A tyrosine on a helix of 3-hydroxyacyl-CoA dehydrogenase type-2 sits at the heart of this target site, near a strand and the loop that follows it. The starting design is a minibinder of 76 residues.

Target sequence: MTLPVARDLSTFGIRCVTIAPGLFRTPLLESLPEKVREFLSRQVPFPNRLGEPDEYAHLVQSIVLNKMINGETIRLDGAIRMQP

Starting binder: GYVRLLINDKNKIVPFGNKDFIKAFAKAAPKLFKELKIDNEYDMEKVLKKVLSKKDFKEFKKNRKEFIKEIKKALQ

That tyrosine, target Tyr56, touches binder Val3, Phe21 and Phe25. The binder's first strand pairs with the target strand, its first helix covers the neighboring loop and helix, and its second helix meets target Leu9, Phe12 and Ile14. All structures and outcomes here come from computation, not measurement.

Each candidate changes the binder and is compared with the baseline, the best design so far. Changes carry forward only when a candidate ranks better.

## Candidate 1

What does Phe25→Met do in the first helix?

Result: The change is predicted to be tolerated. Methionine keeps the ring's contacts with target Tyr56 and Val60 but loses Ala57, so a flexible nonpolar chain seems an adequate substitute.

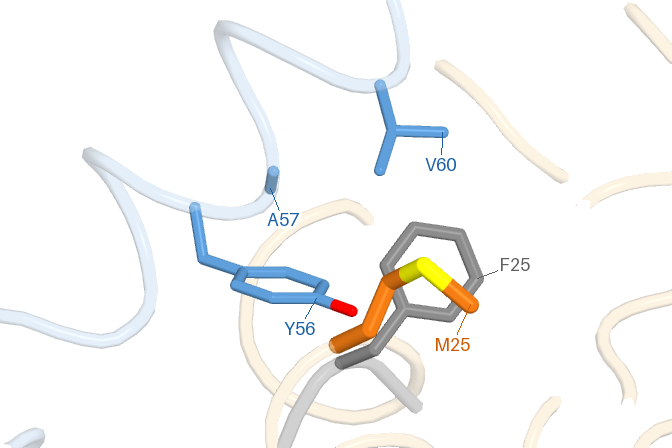
Phe25→Met, with the old side chain in gray, the new one in orange, and target Tyr56, Ala57 and Val60 in blue. Each close-up shows one of several predicted models, with close polar atoms joined by dashes; some don't hold up in repeat predictions, and the text doesn't count them.

## Candidate 2

How does Ile7→Glu fare in the first strand?

Result: It ranks far worse. Ile7 makes a backbone hydrogen bond with target Arg15 and rests against Arg15 and Val64. With glutamate, the binder cannot be placed reliably, perhaps because a charge is costly to bury there.

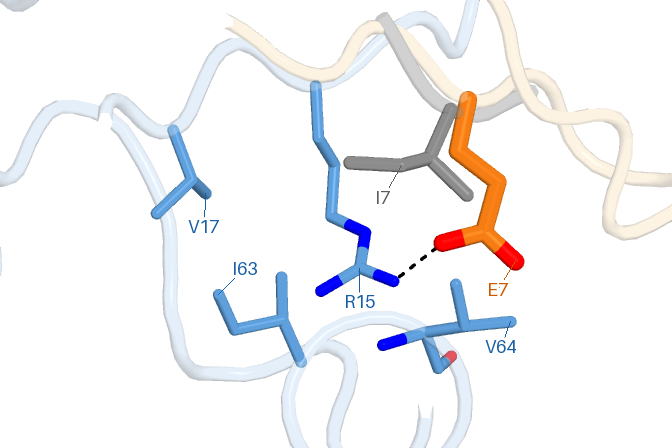
Ile7→Glu beside target Arg15, Val17, Ile63 and Val64.

## Candidate 3

What follows from Leu5→Lys + Phe33→Pro, in the first strand and a loop?

Result: A large predicted loss follows. Leu5 pairs with target Val17 and nestles among Ile19, Val60 and Ile63, while binder Phe33 has no consistent contact. The new complex is too uncertain to interpret. A buried lysine or a loop distorted by proline could be responsible.

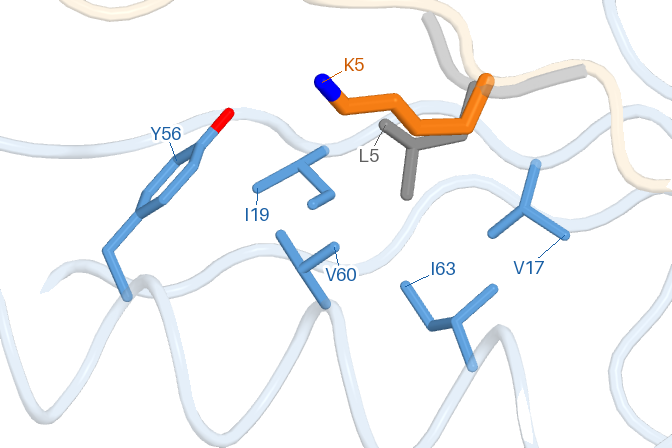
Leu5→Lys among target Val17, Ile19, Tyr56, Val60 and Ile63.

## Candidate 4

What about Phe33→Tyr in that loop?

Result: The ranking is about the same. Neither ring holds a lasting contact with the target, which may be why the added hydroxyl matters little.

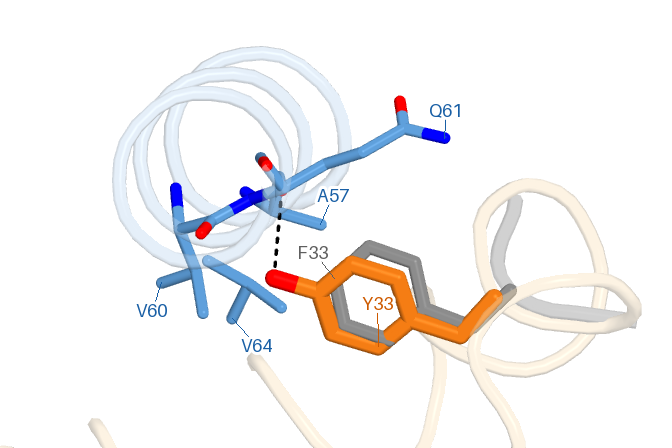
Phe33→Tyr near target Ala57, Val60, Gln61 and Val64.

## Candidate 5

What happens when Asp20→Asn removes a charge from the first helix?

Result: Predicted binding is essentially unchanged. Asp20 hydrogen-bonds to target Thr26 and the backbone of Leu28, whereas asparagine only grazes this region. Those bonds appear dispensable here.

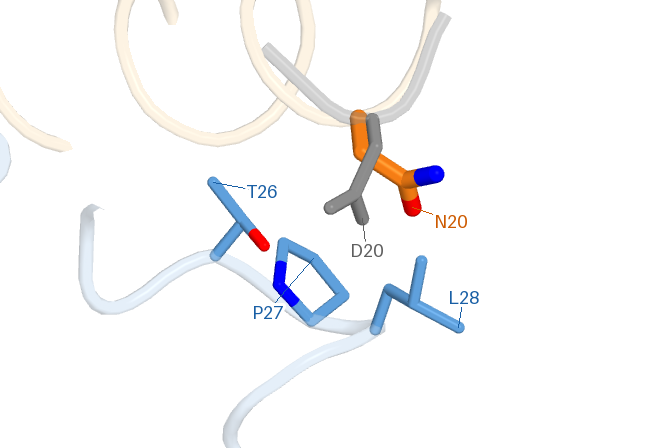
Asp20→Asn beside target Thr26, Pro27 and Leu28.

## Candidate 6

How does Arg4→Gln + Phe21→His, in the first strand and first helix, compare?

Result: The pair ranks about level with the baseline. Gln4 keeps contact with target Thr18, adds a hydrogen bond to it and reaches target Leu3. His21 retains all of phenylalanine's partners, target Pro21, Phe24, Thr26 and Tyr56, suggesting that this pocket accepts a more polar ring.

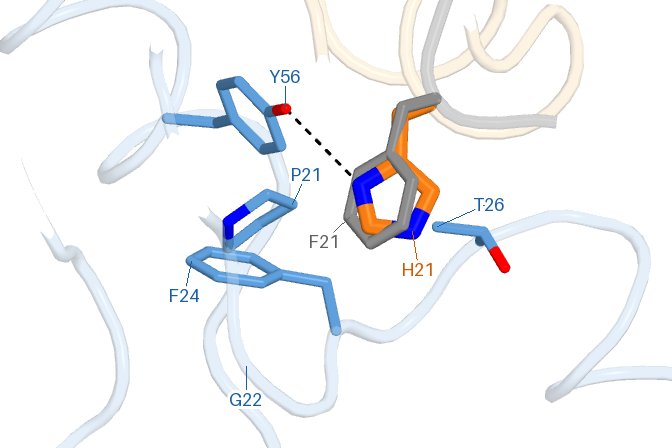
Phe21→His among target Pro21, Phe24, Thr26 and Tyr56.

## Candidate 7

What comes of Ala29→Phe + Val47→Ile, one in each helix?

Result: Together they are predicted to impair binding. Ala29 brushes target Ala57, but phenylalanine finds no stable partner. Ile47 keeps valine's contacts with target Phe12 and Ile14. The bulky ring is the likelier cause, though this pair cannot establish that.

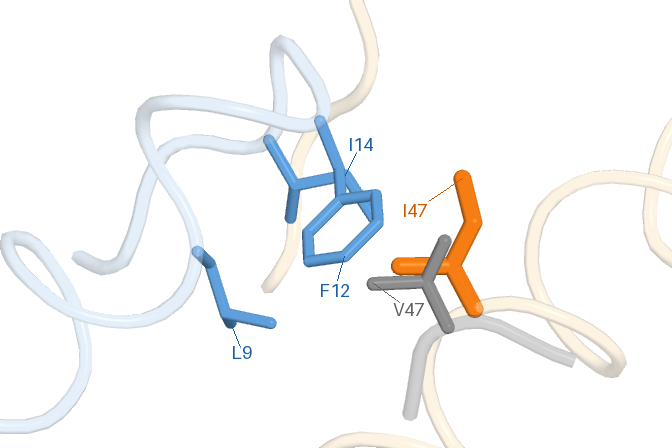
Val47→Ile near target Leu9, Phe12 and Ile14.

## Candidate 8

Where does Asn11→Lys + Asp20→Asn, in the second strand and first helix, rank?

Result: It ranks worse. Lys11 still touches target Val64, while Asn20 touches target Thr26 without aspartate's hydrogen bonds. Since Asp20→Asn alone is tolerated, the lysine or the combination probably accounts for the loss.

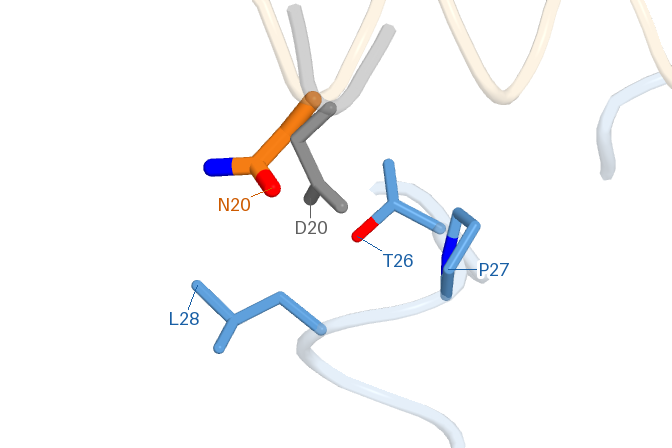
Asp20→Asn with target Thr26, Pro27 and Leu28.

## Candidate 9

What does Glu41→Asp, shortening an acidic loop residue, do?

Result: It brings a predicted gain, and Asp41 enters the baseline. Neither residue makes a steady contact with the target, so the contacts do not explain this outcome.

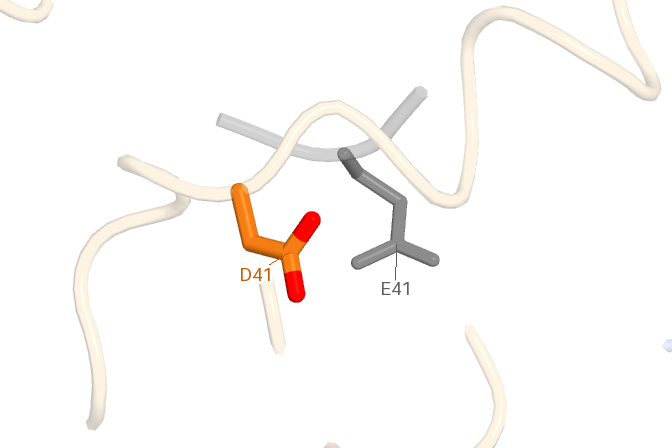
Glu41→Asp, with no target residue close enough to draw.

## Candidate 10

How does the first helix take Asp20→Glu + Phe21→Ile?

Result: The pair is predicted to be damaging. Glu20 keeps the hydrogen bond to the target's Leu28 backbone but loses the one to Thr26. Ile21 holds target Pro21 and Tyr56 but gives up Phe24 and Thr26. A branched chain may fill this pocket less well than a ring, although either change could contribute.

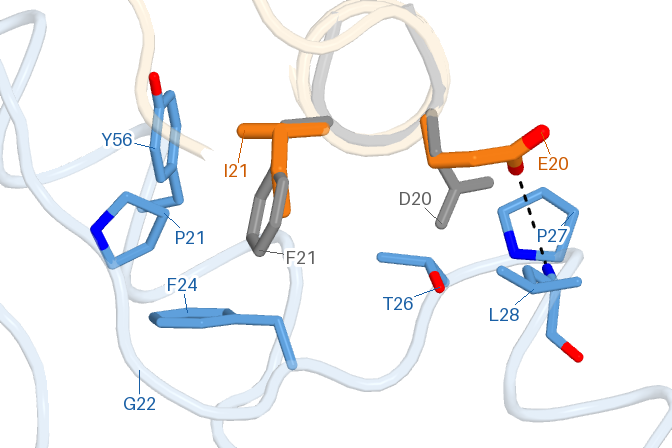
Asp20→Glu + Phe21→Ile near target Pro21, Phe24, Thr26, Leu28 and Tyr56.

## Candidate 11

What is the effect of Phe16→Asp in the second strand?

Result: The design ranks worse. In this baseline Phe16 lies against target Met1, a contact that aspartate loses. Removing the nonpolar ring may cost packing at the interface or within the binder itself.

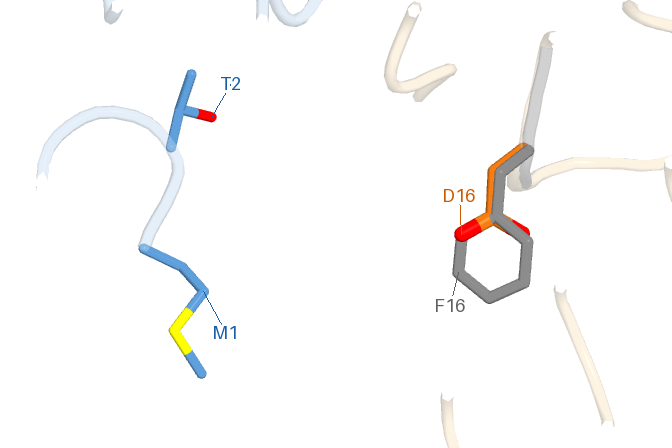
Phe16→Asp beside target Met1 and Thr2.

## Candidate 12

What happens with Val3→Ser + Asp9→Gln, at opposite ends of the first strand?

Result: The predicted loss is large. Ser3 keeps the backbone bond to target Ile19 but trades packing against Tyr56 for a hydrogen bond. Gln9 touches target Gly13 without aspartate's backbone bond, and binder Phe16 and Phe33 lose their contacts. Either change could loosen the strand pairing.

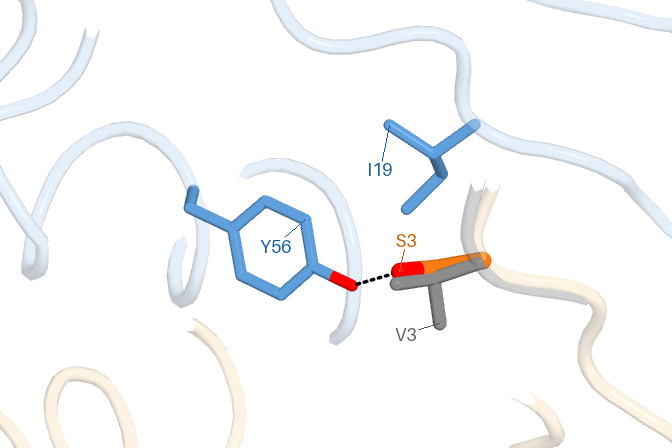
Val3→Ser beside target Ile19 and Tyr56.

## Candidate 13

How does Leu5→Phe + Phe21→Tyr, in the first strand and first helix, fare?

Result: It is predicted to improve binding, and both changes join the baseline. Phe5 keeps the backbone bond to target Val17, while its packing shifts from target Val60 and Ile63 to Ile19, Tyr56 and Val60. Binder Val3 loses contact with target Tyr56.

Tyr21 preserves the old ring's contacts and adds hydrogen bonds to the backbone of target Gly22 and Phe24. A hydroxyl can both donate and accept such bonds, which plausibly suits this loop, but neither change can be credited alone.

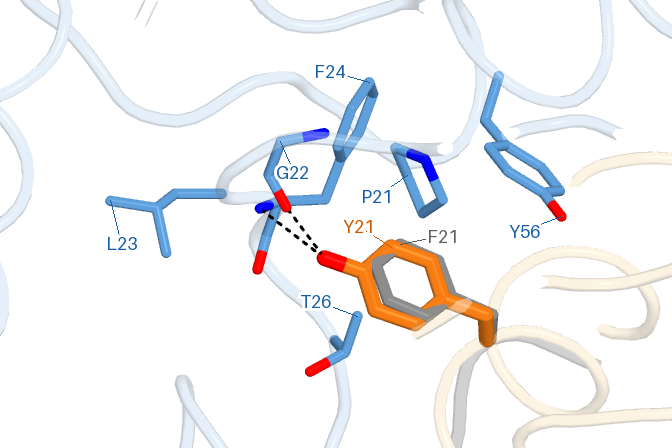
Phe21→Tyr among target Pro21, Gly22, Phe24, Thr26 and Tyr56.

## Candidate 14

What does Ala29→Phe do on its own?

Result: It ranks worse. The light touch on target Ala57 again disappears, and new contacts elsewhere, including a salt bridge from binder Lys31 to target Asp54, do not compensate. The first helix may lack room for a ring here.

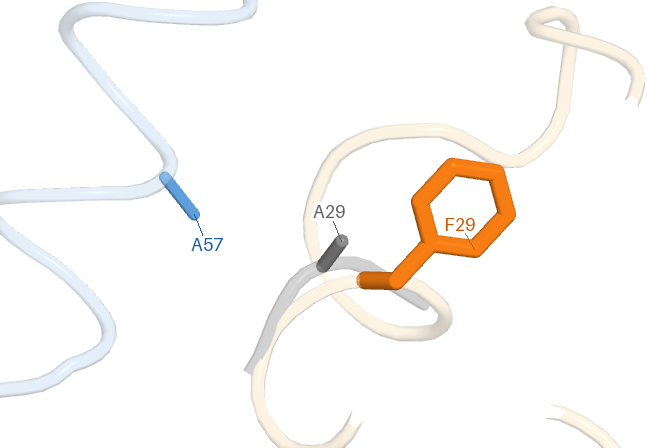
Ala29→Phe near target Ala57.

## Candidate 15

How does Met44→Asp, adding a charge to the second helix, compare?

Result: The ranking hardly moves. Aspartate touches target Ile14 as methionine does. Binder Val47 loses target Ile14 while binder Val51 gains target Leu9, shifts that may offset each other.

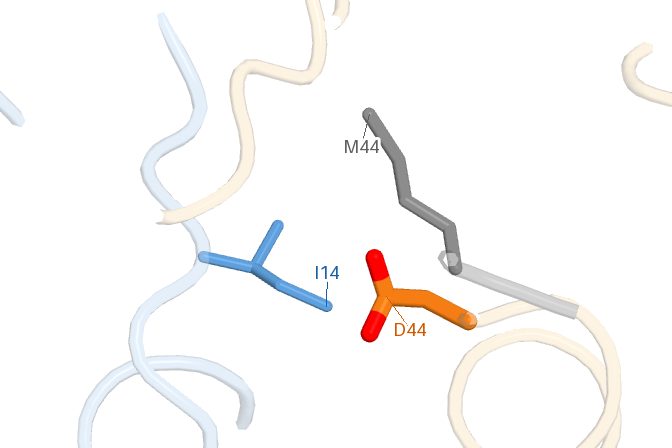
Met44→Asp beside target Ile14.

## Candidate 16

What comes of Ile7→Val in the first strand?

Result: Valine is predicted to be tolerated. It keeps the backbone bond and packing with target Arg15 and touches Val64, which isoleucine misses in this baseline. Unlike glutamate, it remains nonpolar and branched, which probably suits the strand.

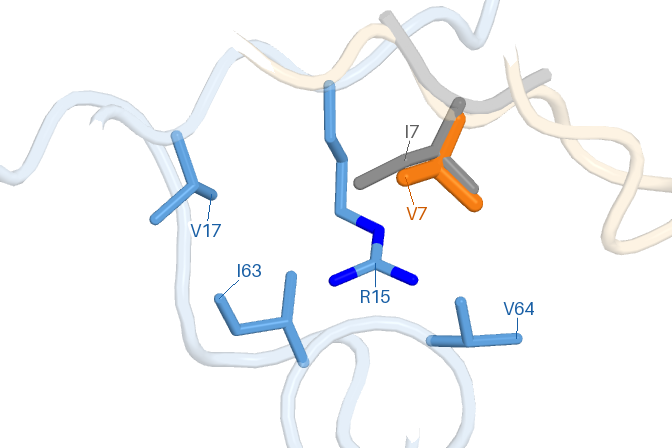
Ile7→Val beside target Arg15, Val17, Ile63 and Val64.

## Candidate 17

Where does Met44→Asp + Leu48→Ile, both in the second helix, rank?

Result: It ranks better and becomes the baseline. Asp44 still meets target Ile14, and Ile48, like leucine, only skims target Leu9 and Ile14. Nearby, binder Val51 gains target Val5 and Asp8, while binder Val47 loses target Ile14. Since Met44→Asp alone is neutral, Ile48 seems to help, by itself or with Asp44, perhaps by adjusting how the helix sits.

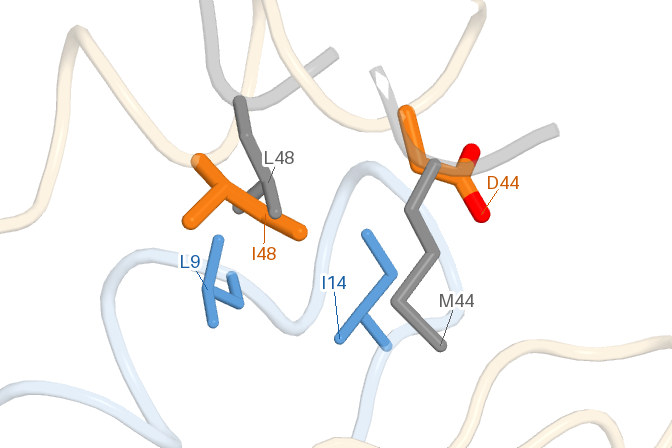
Met44→Asp + Leu48→Ile near target Leu9 and Ile14.

## Candidate 18

What does Val3→Leu + Asp9→Glu, lengthening side chains at both ends of the first strand, do?

Result: It is predicted to impair binding severely. The backbone bonds to target Ile19 and Gly13 persist, and Leu3 reaches target Tyr56, but binder Tyr21 loses its hydrogen bond to target Phe24. Leucine may crowd that pocket, though the contacts do not clearly explain so large a loss, and Glu9 may share in it.

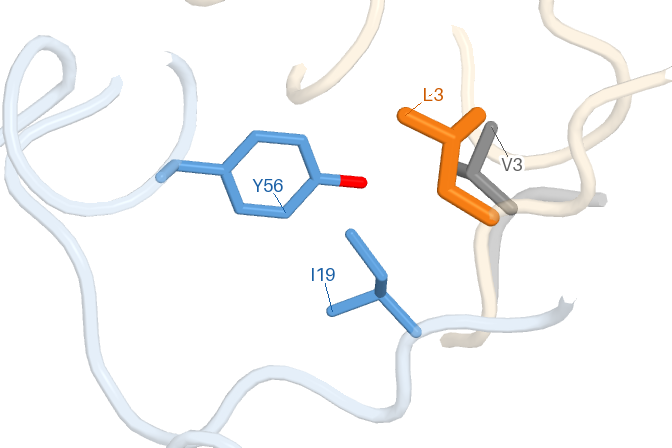
Val3→Leu beside target Ile19 and Tyr56.

## Candidate 19

How does Asn8→His + Phe25→Trp, in the first strand and first helix, fare?

Result: This pair ranks far worse. His8 settles against target Ile14, which asparagine only brushes, and Trp25 retains target Tyr56, Ala57 and Val60. However, binder Leu32 and Phe33 lose target His58 and Gln61, respectively. The larger ring might wedge the helices apart, but its effect cannot be separated from histidine's.

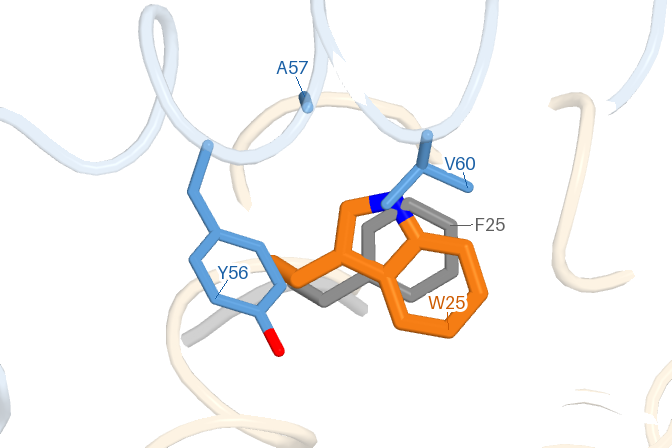
Phe25→Trp against target Tyr56, Ala57 and Val60.

## The final design

Candidate 17 is the best overall, carrying Leu5→Phe + Phe21→Tyr + Glu41→Asp + Met44→Asp + Leu48→Ile. It ranks far better than the start, and its interface is predicted with confidence.

Final binder: GYVRFLINDKNKIVPFGNKDYIKAFAKAAPKLFKELKIDNDYDDEKVIKKVLSKKDFKEFKKNRKEFIKEIKKALQ

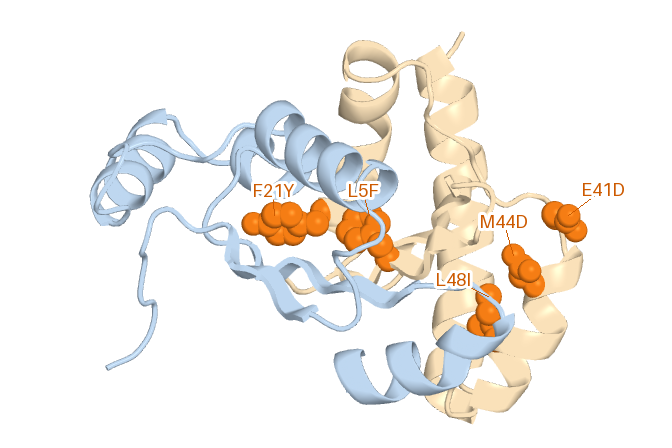
The final complex, with the target in pale blue, the binder in pale orange and the changed side chains as orange spheres.

## What this target wants

The predictions favor a binder that pairs along the target strand, with backbone bonds from binder positions 3, 5, 7 and 9 to target Ile19, Val17, Arg15 and Gly13. The favored side chains are nonpolar at 5 (leucine or phenylalanine) and 7 (isoleucine or valine). Val3 and Asp9 are best retained, although they are only ever changed together.

Around target Tyr56, the predictions favor a ring at binder position 21, with Tyr21 plus Phe5 the best combination tried. Position 25 accepts phenylalanine or methionine, position 20 aspartate or asparagine, and position 29 does better with alanine than with phenylalanine. Farther out, the best design keeps Phe16, has Asp41 in a loop and combines Asp44 with Ile48.

The single changes to avoid are an acidic residue at 7 or 16 and a bulky ring at 29. Lysine at 5 or 11, isoleucine at 21, tryptophan at 25 and proline at 33 are also suspect, though each appears only in a pair.